An arginine, long, flexible and positively charged, sat in the loop between a helix and a strand of the target, an NAD-binding protein from Fusobacterium. Leucines on the helix and isoleucines on the strand gave the site beside it a largely nonpolar character. The binder was a 64-residue minibinder. Nothing was tested at the bench: all structures and all effects on binding came from computation.

Target sequence: MEADEIEKYTLLLANIERAEIIITATNDDNTNLMITQIAKKICNVPKVIARVFDPTRQKLYEDFGIETISPISLSIEKFKSLV

Starting binder: MLEIVKLVAESLGSKAEIIAEEAIDDEDAVSKFKIPDDENIPTILIFESDDDGIKKFARIEIKN

Predicted starting complex, target first:
């Protein structure tokens, strides 16, 4: 609609398209998922890495071919190794 | 804070140029999103939340 909104969206996509690596590590899993889907499915970014707080959602990311890091999963693995 | 941005920039040293921007909620984002006309400069794009929970993105350019 307005030139400012269209330009903002276009520029964001151009940044994503040109990236060799994208890392999404916001504190919002939904935002991270959205950006990684755009990056991988639309823009074909070669390497996309997402931090995901809810470990039950890791499968969703991995089904899209996205590498994930889950602090909770890593913590659980560490606790298990020390018991 | 932008911990991952710092770590990546430190790893790249003097070859990296960092632009930290507020991406999602910021009306100024249009000017900060512009990519100079003259590049095929490789970039790393990082989306990260700062200490206040504000979602930001940073573009790291790798220079020769």
């Amino acid at each position: 609609m307005e030139a400012d909104e269209i330009e903002k969206y276009t520029l964001l996509l151009a940044n994503i398209e040109r990236a060799e690596i994208i890392i999404t590590a916001t504190n919002d899993d939904n935002t991270n998922l959205m950006i990684t889907q755009i990056a991988k499915k639309i823009c074909n970014v070669p390497k996309v890495i997402a931090r995901v707080f809810d470990p039950t959602r890791q499968k969703l990311y991995e089904d899209f071919g996205i590498e994930t890091i889950s602090p909770i999963s890593l913590s659980i693995e560490k606790f298990k190794s020390l018991v | 804070m932008l911990e991952i941005v710092k770590l990546v920039a430190e790893s790249l040293g003097s070859k990296a140029e960092i632009i930290a921007e507020e991406a999602i909620d910021d009306e100024d984002a249009v000017s900060k999103f512009k990519i100079p006309d003259d590049e095929n400069i490789p970039t790393i794009l990082i989306f990260e939340s700062d200490d206040d929970g504000i979602k930001k993105f940073a573009r790291i350019e790798i220079k020769n």

Binder residues 43 to 47 lay along target residues E20 to A25, joined to them by backbone hydrogen bonds as in a β-sheet. The binder's second helix and the following loop met the target's L11, N15 and R18. Each variant was built on the baseline, the best design up to that point, beginning with this one. All changes were in the binder.

## Variant 1: F47L/E48D/R59Y

Binder F47 rested against target L12, I22, T24 and I35, with its backbone bonded to I23 and A25. E48 grazed target A25 and T26, and R59 had no lasting contact. The variant was predicted to bind far worse and had no reliable placement on the target. Leucine might have underfilled the phenylalanine's site, but the three changes could not be judged separately.

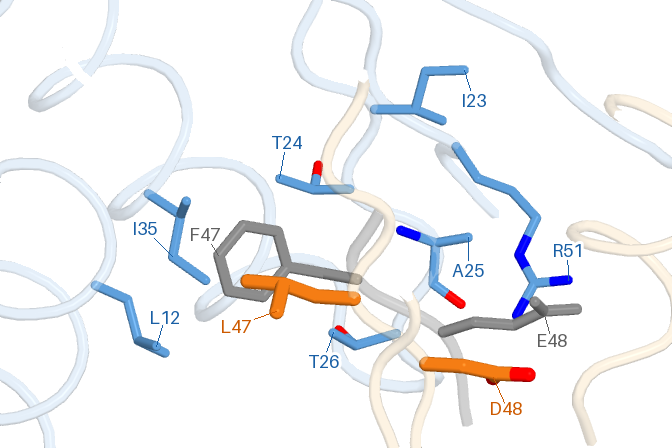
F47L and E48D near target L12, I23, T24, A25 and I35, with old side chains in gray, new ones in orange and target residues in blue. Dashes in these pictures mark polar contacts in a single prediction; some don't hold up in repeat predictions, and the text doesn't count them.

## Variant 2: I24L/E48Y/R59N

Binder I24, in a loop, only brushed target K8, while E48 and R59 again offered little or no contact. Computed binding fell sharply, and the binder's position became uncertain. Such sparse contacts did not explain the loss.

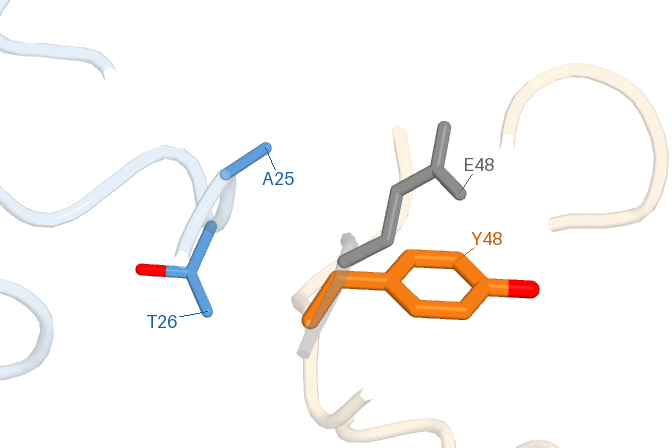
E48Y beside target A25 and T26, with the variant laid onto the earlier design's pose.

## Variant 3: S49G

Binder S49, on the pairing strand, lay against target T26 and N27 and hydrogen-bonded to the N27 backbone. Glycine there was expected to reduce affinity greatly, and no dependable complex emerged. It removed the hydroxyl and made the backbone more flexible, either of which could have loosened this end of the strand.

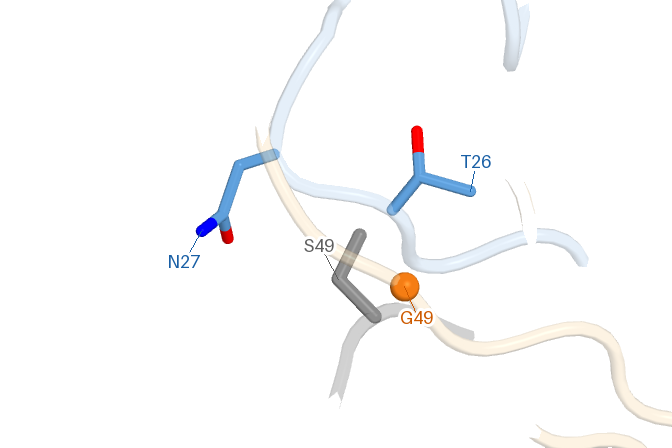
S49G next to target T26 and N27.

## Variant 4: I46Y

Binder I46 leaned on target I23, an aliphatic pairing across neighbouring strands. With tyrosine, the modelled interface deteriorated badly, leaving the binding geometry in doubt. A large ring with a polar tip was probably a poor fit for this space.

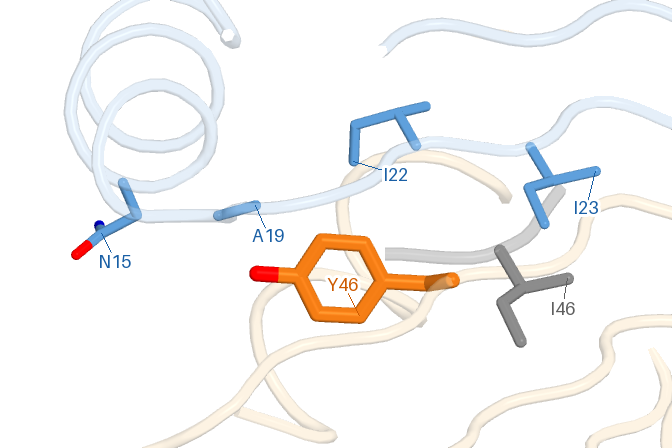
I46Y with target N15, A19, I22 and I23.

## Variant 5: E39I/T43F/L45M

Binder E39 and T43 made hydrogen bonds involving the backbone, to target R18 and E20 respectively. L45 sat among target N15, I16, A19 and I22 while pairing with I21 and I23. The variant was predicted to bind much worse, with no credible docked arrangement. Extra bulk at 43, a more flexible chain at 45 or the lost charge at 39 could each have contributed.

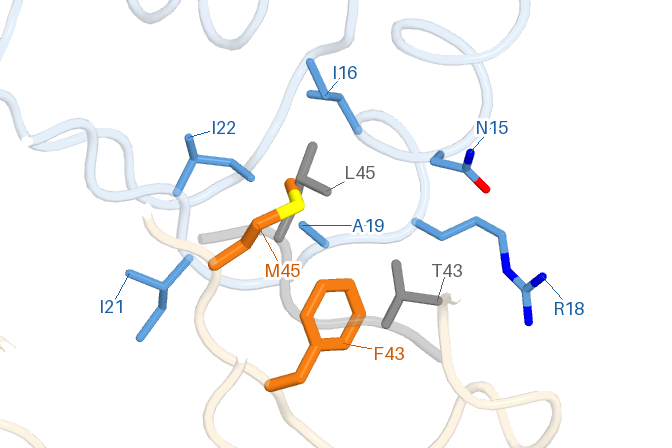
L45M and T43F near target N15, I16, R18, A19, I21 and I22.

## Variant 6: F47K

This change put lysine in place of the binder ring that touched target L12, I22, T24 and I35. Computed binding went down steeply, and the complex could not be modelled with confidence. The likely cost was twofold: a broad nonpolar surface was lost, and a charge was brought into mostly greasy surroundings.

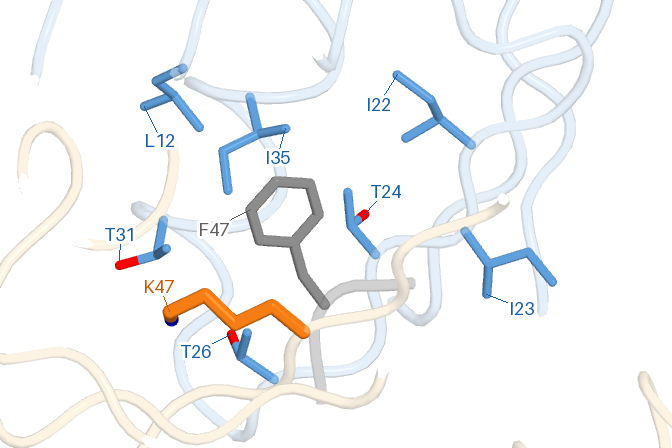
F47K among target L12, I22, T24 and I35, with the variant laid onto the earlier design's pose.

## Variant 7: E48D

Binder E48, at the fringe of target A25 and T26, was shortened by one carbon and kept its charge. The modelled interface deteriorated severely, and no trustworthy pose remained. The contacts did not account for this, although aspartate's low preference for strands may have mattered. Since E48D was damaging alone, variant 1 could not be read as evidence against F47L.

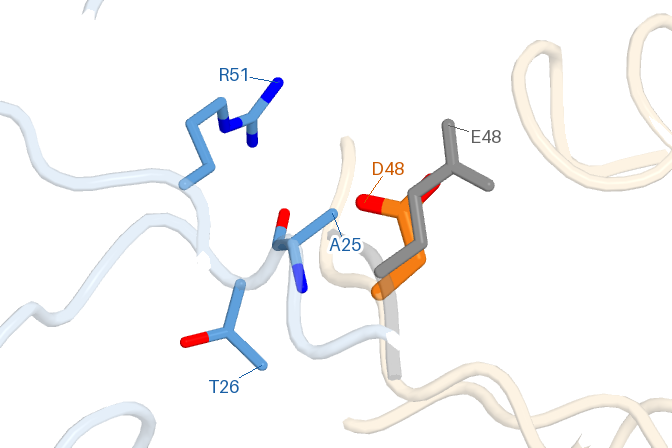
E48D near target A25, T26 and R51.

## Variant 8: P42V

Binder P42, just ahead of the paired stretch, had only glancing contact with target E20. Valine was predicted to bind better, and P42V entered the baseline. V42 now lay properly against E20, while target N15 gained packing from binder F33 and lost it from L45. Valine favors strands and has the backbone NH that proline lacks, so it may have made the pairing strand more regular.

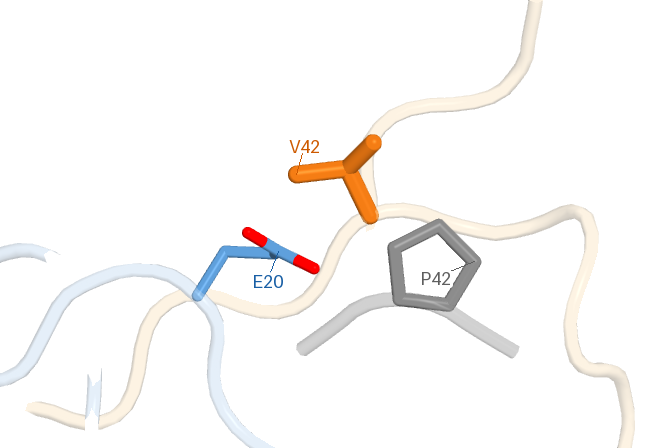
P42V beside target E20.

## Variant 9: V30P/F33L/L45I

In the binder's second helix, V30 touched target K8 and L11, and F33 contacted N15 through packing and a backbone hydrogen bond. L45 lay against target I16, A19 and I22. The modelled interface improved, and all three changes were carried forward.

P30 and L33 both settled on target L12, as did binder I24, and binder I35 reached target I16. I45 kept the leucine's contacts, while binder K55 stopped packing against target D28. Nonpolar groups gathering around L12 may have helped, as may a β-branched residue in the strand, but no change was tried alone.

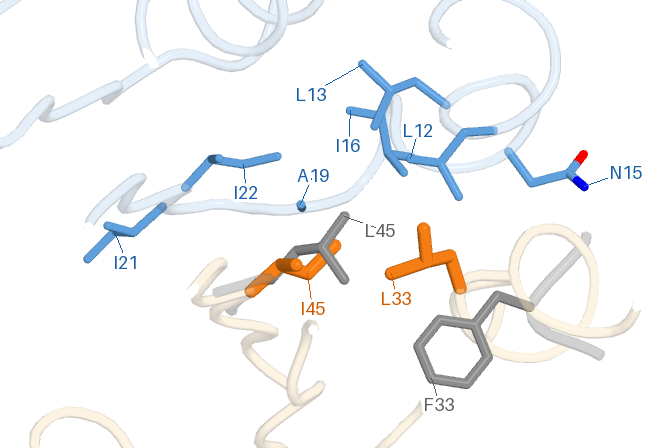
L45I and F33L with target L12, L13, N15, I16, A19 and I22.

## Variant 10: A29S/E48Q/K55E

Binder A29 skimmed target L12, as E48 did A25 and T26. K55, on the third strand, touched target T26, hydrogen-bonded to T31 and formed a salt bridge with D28. A large reduction in affinity was expected for this combination.

S29 and Q48 remained marginal. E55 still touched T26 and made hydrogen bonds to target Y9 and T31, but the salt bridge was gone. Placing an acid near D28 was a plausible cause, though position 48 had already proved sensitive.

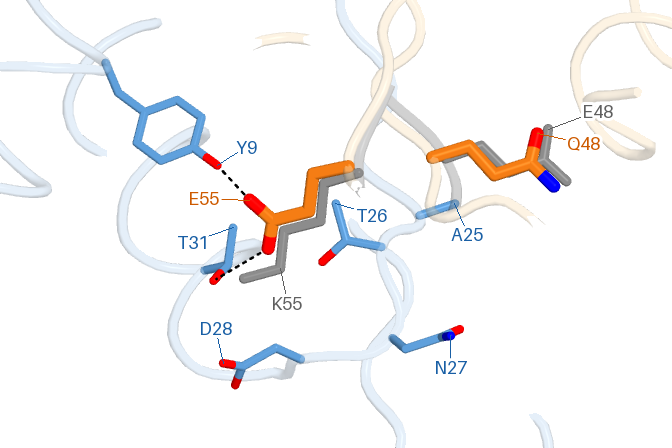
K55E and E48Q near target Y9, A25, T26, D28 and T31.

## Variant 11: I24V

In the current baseline, binder I24 rested on target Y9 and L12. Trimming it to valine left computed binding about level, and the change was not kept. V24 reached the same partners, which suggested that isoleucine's extra carbon added little.

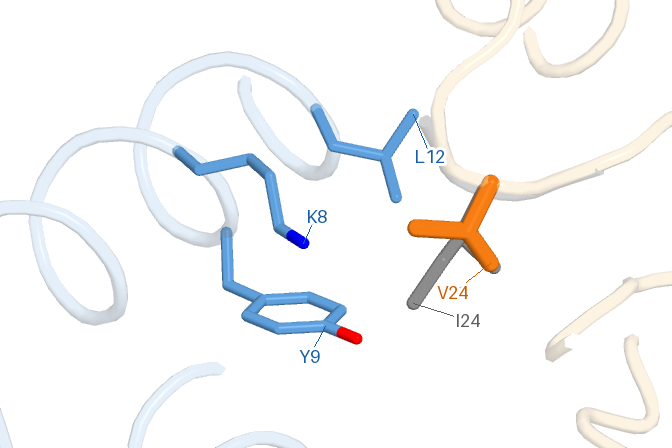
I24V near target K8, Y9 and L12.

## Variant 12: A29F/P30G/K55S

Binder A29 lay at the margin of target L12, P30 pressed against it, and K55 engaged target T26, D28 and T31. This variant was predicted to bind worse.

F29 gained contact with target K8 and L12, but G30 only grazed L12 and N15, and binder I24 lost its packing on L12. S55 retained only T26. The added ring apparently did not make up for the lost packing and polar bonds, although the share of each change was unknown.

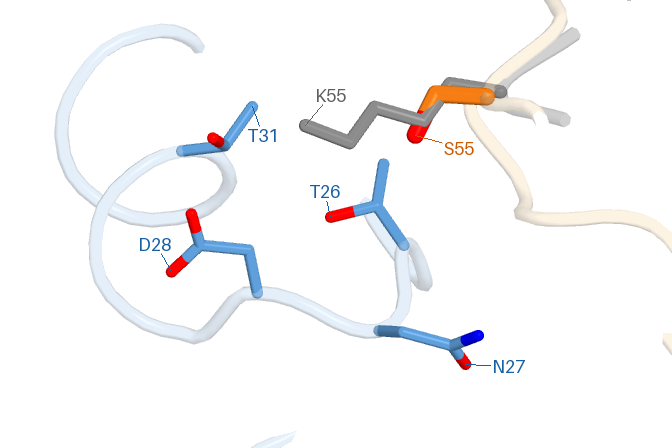
K55S with target T26, N27, D28 and T31.

## Variant 13: S14I

Binder S14 lay in a loop and made no sustained contact with the target. With isoleucine there, computed binding dropped a long way. I14 did not engage the target either, so the contacts offered no explanation. A bulky, branched side chain may have disturbed the binder's own loop.

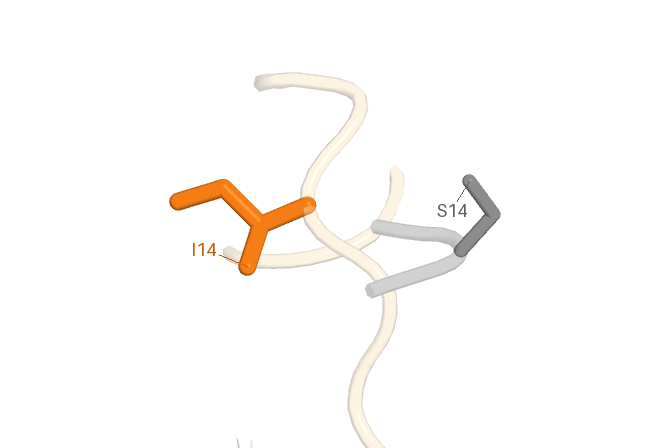
S14I, with the old binder laid onto the new pose and no target residue close enough to draw.

## Variant 14: I35V/I45V/F47L

Binder I35 covered target I16, R18 and A19; I45 met I16, A19 and I22; and F47 now touched L13, I22, T24 and the target's own I35. The modelled interface deteriorated drastically, with no convincing fit between the proteins. Every replacement was nonpolar but smaller, so together they probably left the centre of the interface underfilled.

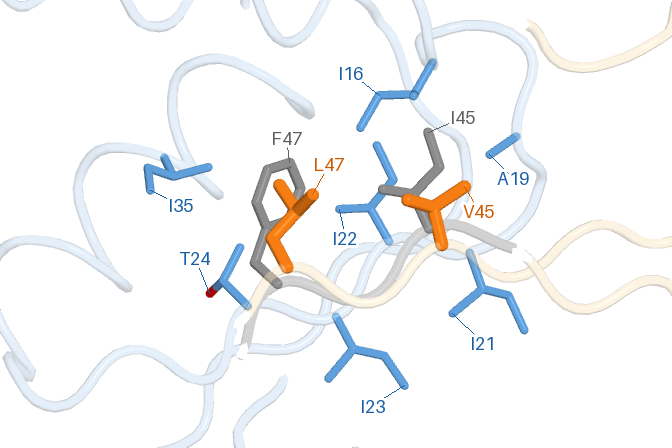
F47L and I45V among target I16, A19, I22, T24 and I35.

## Variant 15: I24V/L33F/I45N

Binder I24 and L33 shared target L12, with I24 also on Y9, and I45 occupied the patch formed by target I16, A19 and I22. The variant was predicted to bind far worse and could not be placed reliably. I24V had been neutral alone, and phenylalanine had occupied position 33 in earlier baselines. Suspicion therefore fell, without proof, on I45N, which set a polar amide against nonpolar side chains.

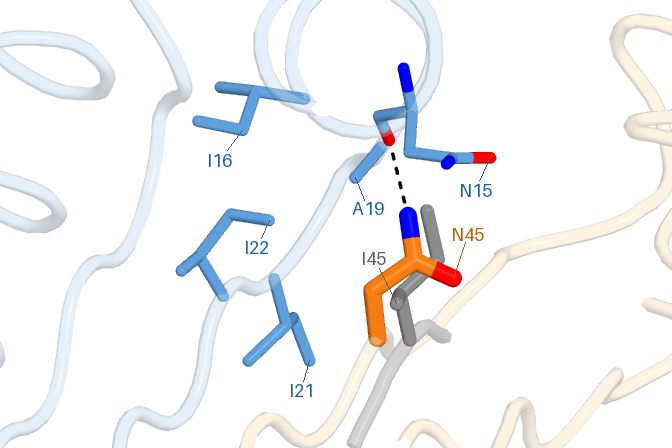
I45N facing target N15, I16, A19, I21 and I22.

## Variant 16: K56F

Binder K56, next to the salt-bridging K55, had no regular partner on the target. Phenylalanine was expected to leave affinity essentially unchanged, and the baseline stood. F56 found no partner either, although binder F47 gained a backbone hydrogen bond with target T26. A ring that stayed off the target presumably had little to offer.

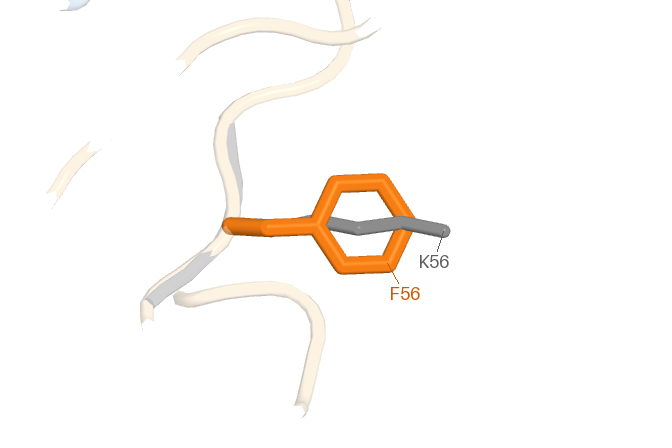
K56F, with no target residue near enough to be drawn.

## Variant 17: I35K

From its loop, binder I35 lay across target I16, R18 and A19. Computed binding went down when it became lysine.

K35 still touched R18, hydrogen-bonded to its backbone and formed a salt bridge with target E20. Binder T43 and F47 also gained backbone hydrogen bonds, to target E20 and T26 respectively. The packing on I16 and A19 was lost, however. Polar bonds must compete with water, and here they seemed worth less than the nonpolar cover they replaced.

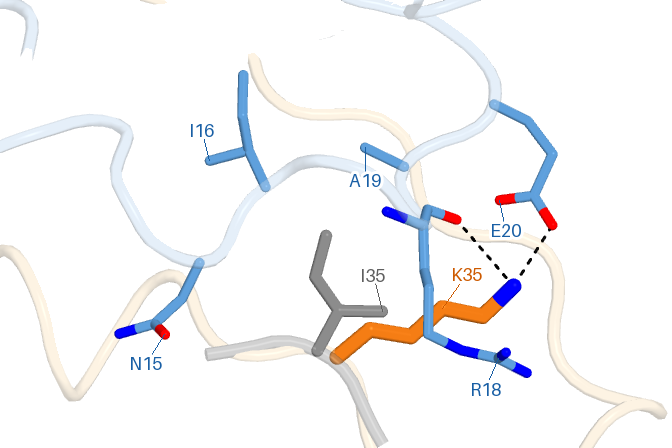
I35K with target N15, I16, R18, A19 and E20.

## Variant 18: I46L

Binder I46, the neighbour of target I23, was exchanged for its isomer. The modelled interface held about steady, and isoleucine stayed in the baseline. L46 made the same contact with I23. Taken with the tyrosine result, this suggested that size and aliphatic character mattered more here than branching.

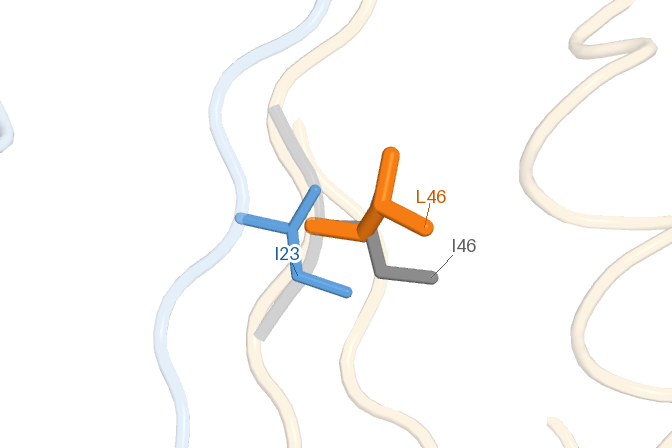
I46L against target I23.

## Variant 19: I24T

Threonine replaced the binder isoleucine that lay on target Y9 and L12. The variant was predicted to bind about as well as the baseline and was not adopted. T24 only brushed L12 and no longer packed against Y9. As with valine, the result implied that this peripheral contact contributed little.

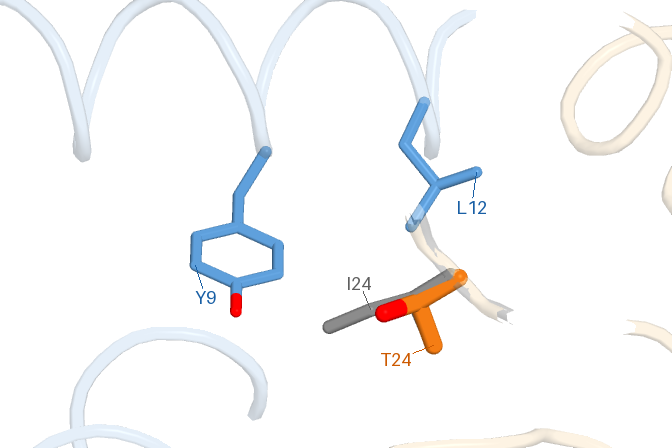
I24T beside target Y9 and L12.

## The final design

The best design was variant 9, which carried V30P/F33L/P42V/L45I. It was predicted to bind far better than the starting binder, and its interface was modelled with confidence.

Final binder: MLEIVKLVAESLGSKAEIIAEEAIDDEDAPSKLKIPDDENIVTIIIFESDDDGIKKFARIEIKN

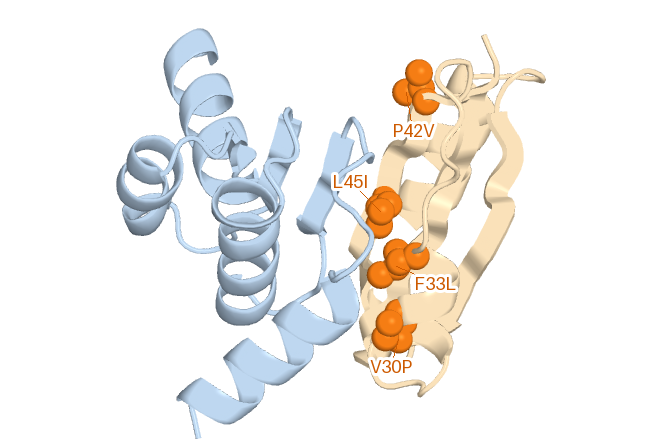
The whole final complex, with the target in pale blue, the binder in pale orange and the side chains that differ from the start as orange spheres.

## What the predictions favored

The predictions favored a binder strand paired with target E20 to A25 and lined with nonpolar side chains. Valine suited binder position 42 better than proline, and either isoleucine or leucine served at 46 against target I23. The best design filled the patch at target I16, A19 and I22 with isoleucine at 45, and set F47 against target L13, I22, T24 and I35. Beside the strand, isoleucine was preferred to lysine at binder position 35, while P30 and L33, introduced together with I45, covered target L12.

Polar residues bordered this core. Binder S49 hydrogen-bonded to target N27, and K55 paired with D28 and T31, although position 55 was never changed alone. Salt bridges from binder D25 to target K8 and from D37 to R18 were also modelled but went untested.

The predictions argued against lysine at binder positions 35 and 47, tyrosine at 46, glycine at 49 and shrinking several core side chains at once. Positions 24 and 56 tolerated the single changes tried. Binder E48 and S14 were best left alone, since a change at either caused a large predicted loss despite little or no contact with the target.